The surface covered by the starting nanobody lay across several helices and loops of a response regulator from Burkholderiales, and mixed nonpolar side chains with charged ones. No binding was measured in the lab: all structures and changes in affinity were computational predictions.

Target sequence: SAGLGQGSCFRLWLPYLPPSTPVLRTGNTADPSILKGLRVLLVDDSLEGLEGFRSLLELEGAQVRAESSPEAALEAASESEFDLILSDIGMPTMSGYELIAKLRELPACRVVPAIALTGFGREQDAAEALRAGFDAHLGKPVTLNALLVAIGGNLGKSSEY

Starting nanobody: QVKLEESGGGLVQAGGSLRLSCAASERDVRFFPMAWFRQAPGAEREFVAVIRFLSGRAYYADSVKGRFTISRDNAKVTVYLQMNNLKREDTAVYFCAVRRRGAGGFSASSYAYWGQGTQVTVSS

Folding the sequences together gives this model.
Amino acid sequence: SAGLGQGSCFRLWLPYLPPSTPVLRTGNTADPSILKGLRVLLVDDSLEGLEGFRSLLELEGAQVRAESSPEAALEAASESEFDLILSDIGMPTMSGYELIAKLRELPACRVVPAIALTGFGREQDAAEALRAGFDAHLGKPVTLNALLVAIGGNLGKSSEY
Amino acid sequence: QVKLEESGGGLVQAGGSLRLSCAASERDVRFFPMAWFRQAPGAEREFVAVIRFLSGRAYYADSVKGRFTISRDNAKVTVYLQMNNLKREDTAVYFCAVRRRGAGGFSASSYAYWGQGTQVTVSS
């Protein structure tokens, strides 16, 4: 058996997640349609990981700006507006912690939700991610479902789905 | 078309409290920051508070820090503004807004969708 039960491939540091319940409530917060039209800044210095996750998000209708360096991400954020930031932590030259702090200095990014993408053994440092300016973290490799749970981890409002 | 419906305004004595709510008609807005602005007679709209999705991190105008608290109920896609220790200077129409574009979360130009407003009147 894996550590905390069956879901050993990632951990969510969001405020208290409800027990696993089908997303059949009056609103569906884990619905992939949630990504349609969402402008995403994706930062990861691993080109293979970057392209894979970008393609996954784009298949669901997101508009992804994928940057392989924190410097390029800062330039992208100064040129364009985003609805969600996804950033690796362990990057050369400038860590994801330093990157998010700088992004929060930009008025357009101050209120944008940001999720840290963490590698091995760093999943327990959620407090550091929050202090740096992230709102949540996800363990790599990030699956589409893990992302959808993180951004839709509330009960949704009744709607015409 | 996103529709925002504010409620909870009214007449209150100075020192009193009110709680405003704003319900969104569309669930896809729950990802975006939701904010309160206010407009006193003859003045421009001014920022009051904004709350970020996920962490619930909130930001306030200096004039209301410590007295107002913004919160949200993501299940209902509703944002609230708890206003305590109200002053005559707080008299205004209060607007709920949802961000989609703009230069930052504190400027009215950053918000694309607005409610009709709810009047708050603070008497002596």

Residues are numbered sequentially along each chain, not by an antibody scheme. All mutations were in the binder, and each round began from the best design so far.

## Round 1: R30H and P33T

In CDR1, R30 had no stable partner, while P33 rested against target V111. Making R30H and P33T together decreased predicted affinity. The variant could not be placed reliably, leaving its contacts unknown.

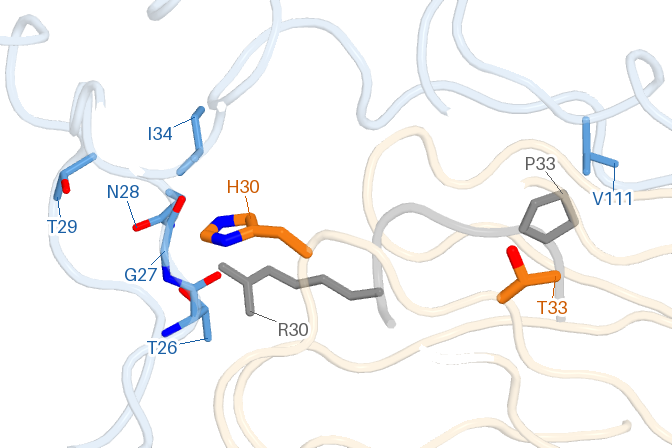
R30H and P33T near target I34 and V111, with old side chains gray, new ones orange and target residues blue. Each close-up shows one of several predicted models, with close polar atoms joined by dashes; the text follows the consensus of the predictions, so the two can differ.

## Round 2: R27K, G102N and A103P

R27K changed a CDR1 residue that grazed target Y161, while G102N and A103P changed CDR3 residues that brushed target E81. Predicted affinity fell, and no dependable binding mode emerged. Losing a glycine and adding a proline may have restricted CDR3, but none of the mutations was tested separately.

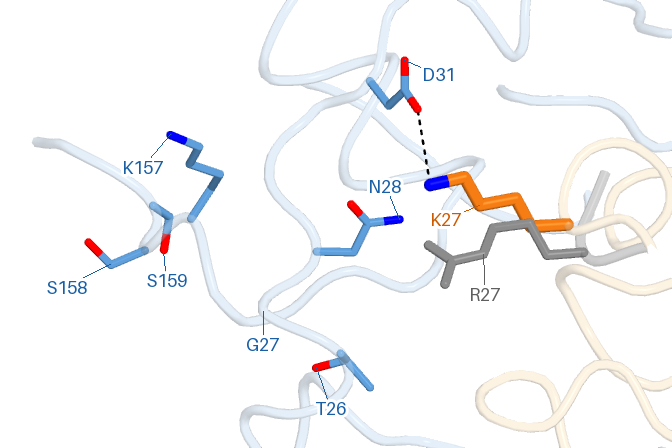
R27K with target D31, K157 and S158.

## Round 3: P33T

P33T was next made alone, replacing the proline that lay against target V111. The result was a decrease in predicted affinity, again with an uncertain pose. In this version of CDR1, the rigid proline may have helped hold the loop's shape.

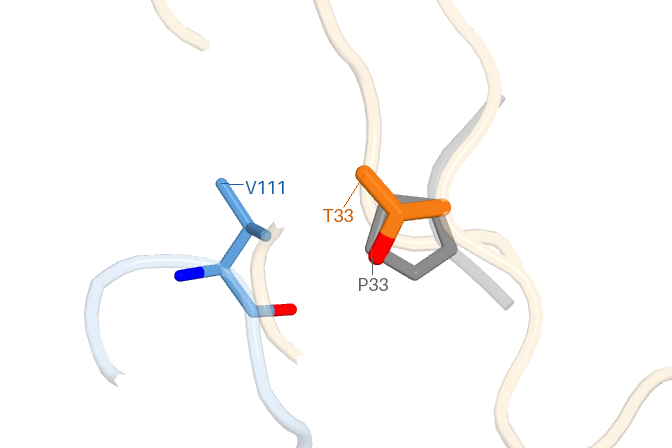
P33T beside target V111, with the variant laid onto the earlier pose.

## Round 4: E26K and R30Q

E26K and R30Q altered two CDR1 residues that made no lasting contact with the target. Predicted affinity was essentially unchanged, and the pair was not kept. K26 remained free and Q30 only skimmed target G152, suggesting that their charges mattered little in this pose.

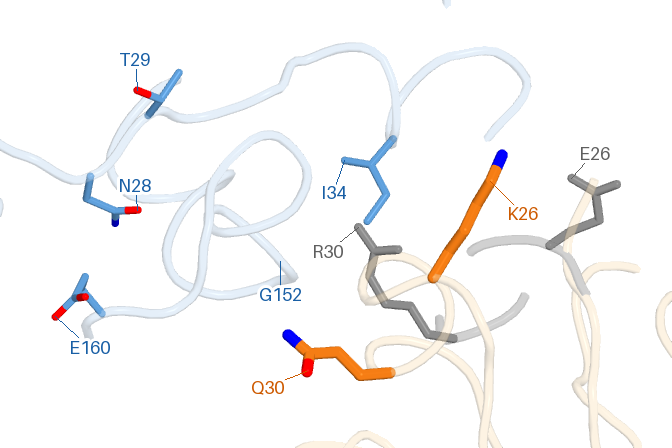
E26K and R30Q with target I34, G152 and E160.

## Round 5: R27D, F31Y and R52W

R27D and F31Y in CDR1 accompanied R52W in CDR2. R27 had grazed target Y161, and F31 had leaned on target I34 and I151. R52 had formed a salt bridge with target D135, hydrogen-bonded to the R110 backbone and packed against V111, V112 and the like-charged R104.

Predicted affinity decreased sharply, and no reliable pose was found. Tryptophan cannot form the salt bridge, making R52W a plausible cause, although the other mutations may have contributed.

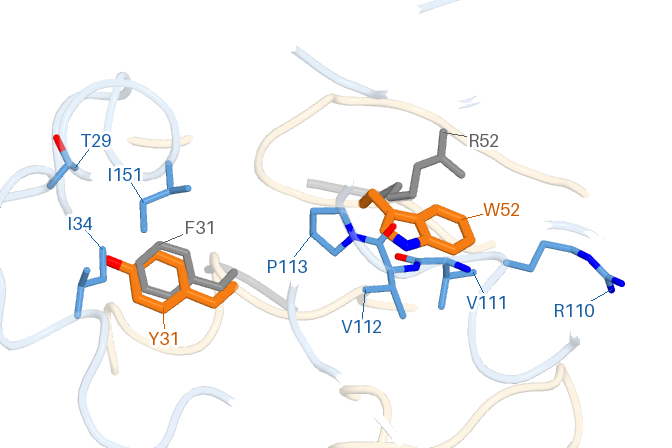
R52W and F31Y, laid onto the earlier pose, with target I34, R110, V111 and I151.

## Round 6: L54Q

L54 of CDR2 sat against target P113, I115 and D135. With L54Q, predicted affinity dropped steeply, and the binder's placement became uncertain. A polar amide was probably a poor substitute for leucine against the nonpolar proline and isoleucine.

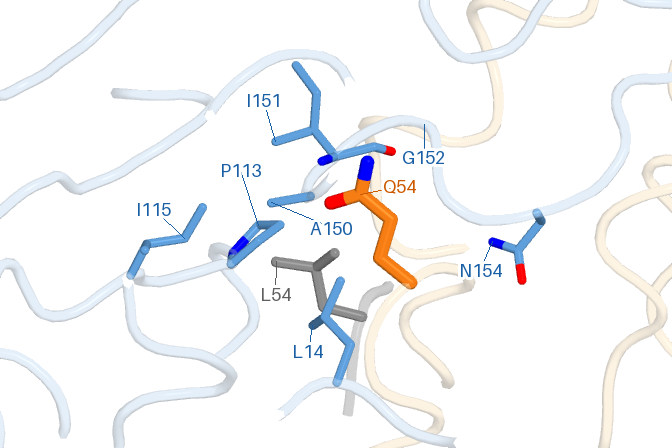
L54Q, laid onto the earlier pose, near target P113, I115 and I151.

## Round 7: V50W and S55R

V50W and S55R enlarged two CDR2 residues: V50 had touched target V111, and S55 had hydrogen-bonded to target D135. A large decrease in predicted affinity followed, with no trustworthy pose. Although arginine can pair with aspartate, either bulky replacement may have crowded the interface.

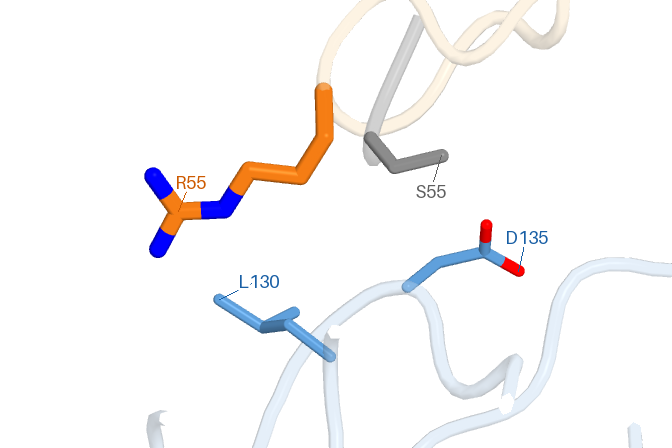
S55R with target L130 and D135.

## Round 8: F31I and F53L

F31I in CDR1 and F53L in CDR2 exchanged aromatic rings for smaller aliphatic side chains. Both phenylalanines had touched target I151, and F31 had also touched I34.

Predicted affinity increased greatly, and both mutations were carried forward. I31 retained target I34 and I151 and added L84 and P113, whereas L53 had no consistent partner. Isoleucine may have fitted this nonpolar patch better, but its effect could not be separated from that of removing F53.

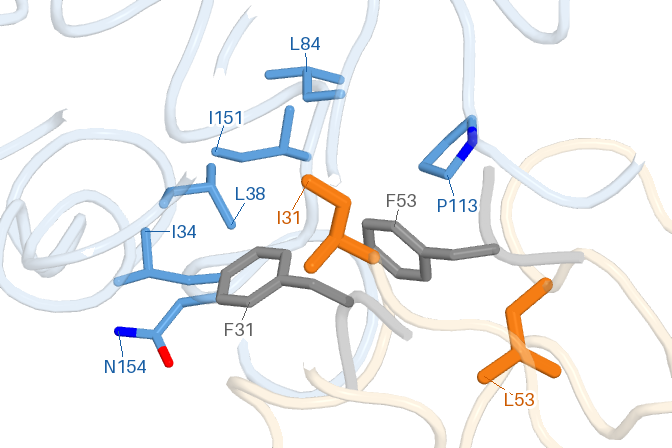
F31I and F53L with target I34, L84, P113 and I151.

## Round 9: S55E and F106V

S55E replaced the serine bonded to target D135, and F106V shrank a CDR3 residue that covered target R110 and V111. The pair lowered predicted affinity substantially and left the pose unresolved. Glutamate might have repelled D135, while valine offered less packing surface than phenylalanine.

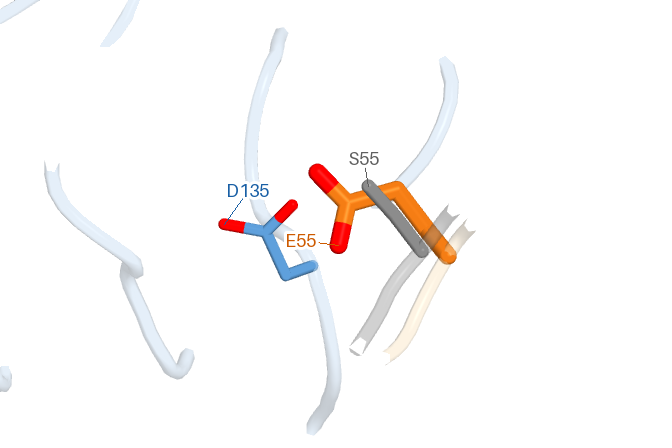
S55E beside target D135, with the variant laid onto the earlier pose.

## Round 10: D28S

D28 in CDR1 made only glancing contact with target I34 and G152. On making D28S, predicted affinity increased, and this variant became the best design so far. S28 merely brushed I34, so new contacts did not explain the gain. Removing a charge from the edge of a nonpolar patch may have helped.

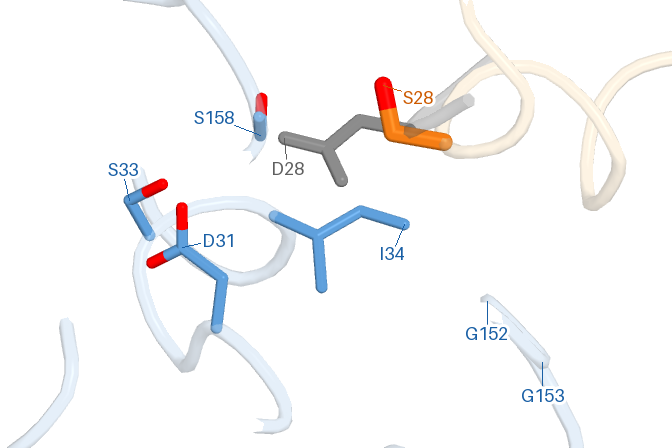
D28S with target D31, I34 and G152.

## Round 11: S28T

S28T added a methyl group to the serine that brushed target I34. Predicted affinity stayed about level, so serine was retained. T28 packed more fully against I34, but binder R101 lost a hydrogen bond to the backbone of target K36, and the two effects may have cancelled.

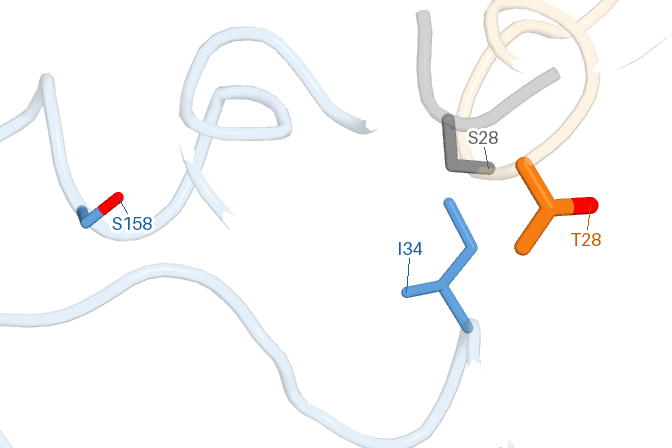
S28T with target I34 and S158.

## Round 12: R30H, P33T and Y111F

R30H and P33T returned, joined by Y111F in CDR3. R30 now grazed target I151 and G152, P33 still rested on target V111, and the binder's Y111 had no steady partner. Together the mutations increased predicted affinity, and all three were kept.

The binder shifted. H30 packed against target I34, L155 and G156 and hydrogen-bonded to the I151 backbone. T33 kept the packing on target V111 and added a hydrogen bond to its backbone, which proline cannot donate. Binder F111 stayed clear of the target. Binder E26 and R27 engaged the target's G156 to S158 stretch, while I31 left L84 and I151, and V50 loosened from V111.

The new hydrogen bonds probably helped. Since R30H and P33T had lowered predicted affinity in round 1, their effect seemingly depended on the intervening mutations, on Y111F, or on both.

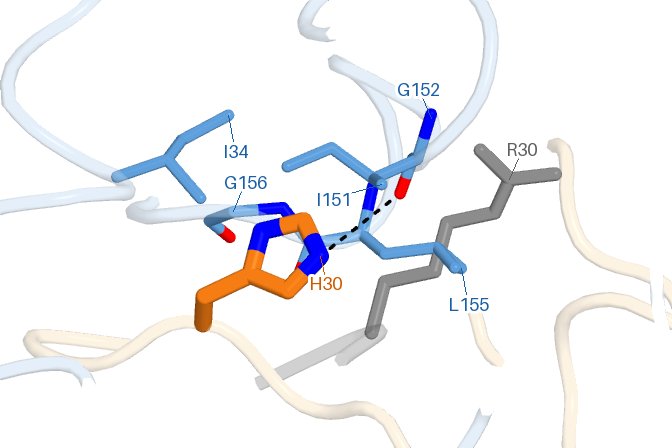
R30H with target I34, I151, L155 and G156, the old binder laid onto the new pose.

## Round 13: S28L and G102T

S28L and G102T were combined. S28 had lightly touched target K157, and the G102 backbone had hydrogen-bonded to target D83. Predicted affinity decreased markedly.

In a shifted pose, L28 packed against target L155 and bonded to its backbone, while the T102 backbone bonded to target R39 instead of D83. Binder E26 and R27 lost hydrogen bonds to target G156 and S158. The new contacts apparently did not make up for those displaced.

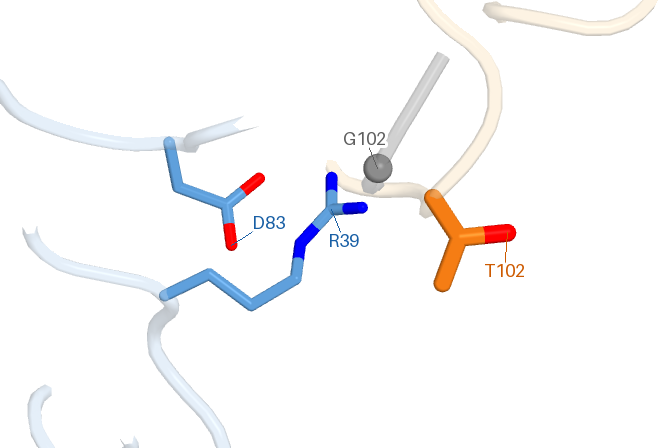
G102T with target R39 and D83.

## Round 14: V50M

V50M lengthened a CDR2 side chain that now scarcely reached target V111. This brought a large fall in predicted affinity. M50 did pack against V111, but binder T33 lost its own packing there, and E26 lost its bond to target S158. As may have happened with tryptophan in round 7, the larger residue probably crowded its neighbours.

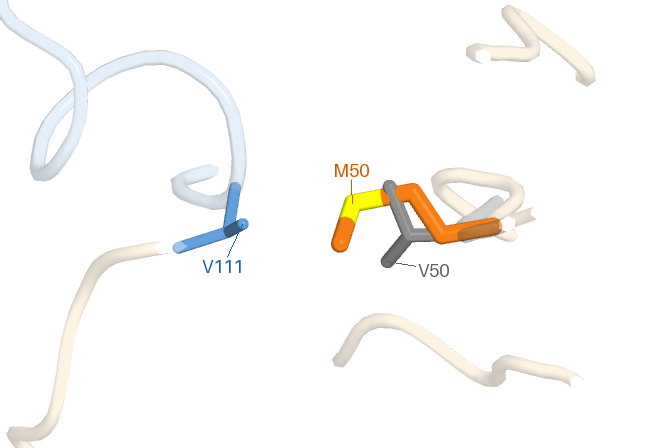
V50M beside target V111.

## Round 15: H30R, L53P and G105R

H30R, L53P and G105R changed one residue in each CDR. H30 had bonded to the target's I151 backbone and packed against I34, L155 and G156. L53 had touched target L155, and G105 had skimmed target P107, A108 and V111. Predicted affinity was much reduced.

The pose moved, leaving R30 just grazing target G152, P53 against P113 and R105 without a partner. Binder I31 regained nonpolar contacts, but E26 and R27 lost contacts along target G156 to S158. Losing the grip around L155 was a likely cause, though no single mutation could be blamed.

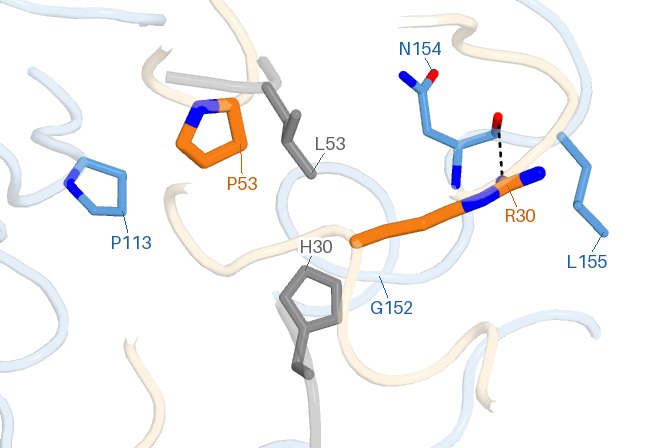
H30R and L53P with target P113, G152 and L155, the old binder laid onto the new pose.

## What the target favored

The best design overall came from round 12 and carried D28S, R30H, F31I, P33T, F53L and Y111F. Its interface was confidently modelled, and its predicted affinity was far above that of the start.

Final sequence: QVKLEESGGGLVQAGGSLRLSCAASERSVHIFTMAWFRQAPGAEREFVAVIRLLSGRAYYADSVKGRFTISRDNAKVTVYLQMNNLKREDTAVYFCAVRRRGAGGFSASSFAYWGQGTQVTVSS

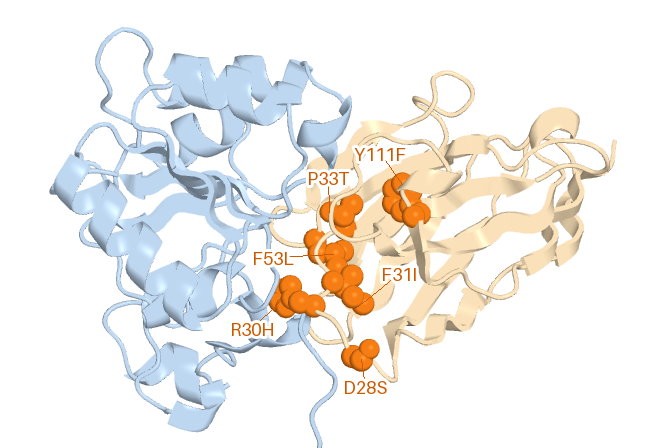
The final complex, with the target pale blue, the binder pale orange and side chains differing from the start as orange spheres.

The predictions favored nonpolar packing bordered by hydrogen bonds, many to the target's backbone. In CDR2, leucine at 54 suited target I115 and I151, while R52 and the small hydroxyl of S55 held target D135. In CDR3, R99 formed a salt bridge with target D83, R101 bonded to the I34 and K36 backbones, and F106 covered R110 and V111. Of these, only position 54 was tested alone.

Elsewhere, the predictions favored a small neutral residue at 28 and, as a pair, aliphatic residues at 31 and 53. Histidine at 30, bonding to target I151, and threonine at 33, bonding to target V111, were favored only in the later background with Y111F. The predictions argued against a polar amide at 54, extra bulk at 50 and, less certainly, charge at 55 or replacement of R52 or G102. They also disfavored new contacts gained at the cost of CDR1's hold on target G156 to S158.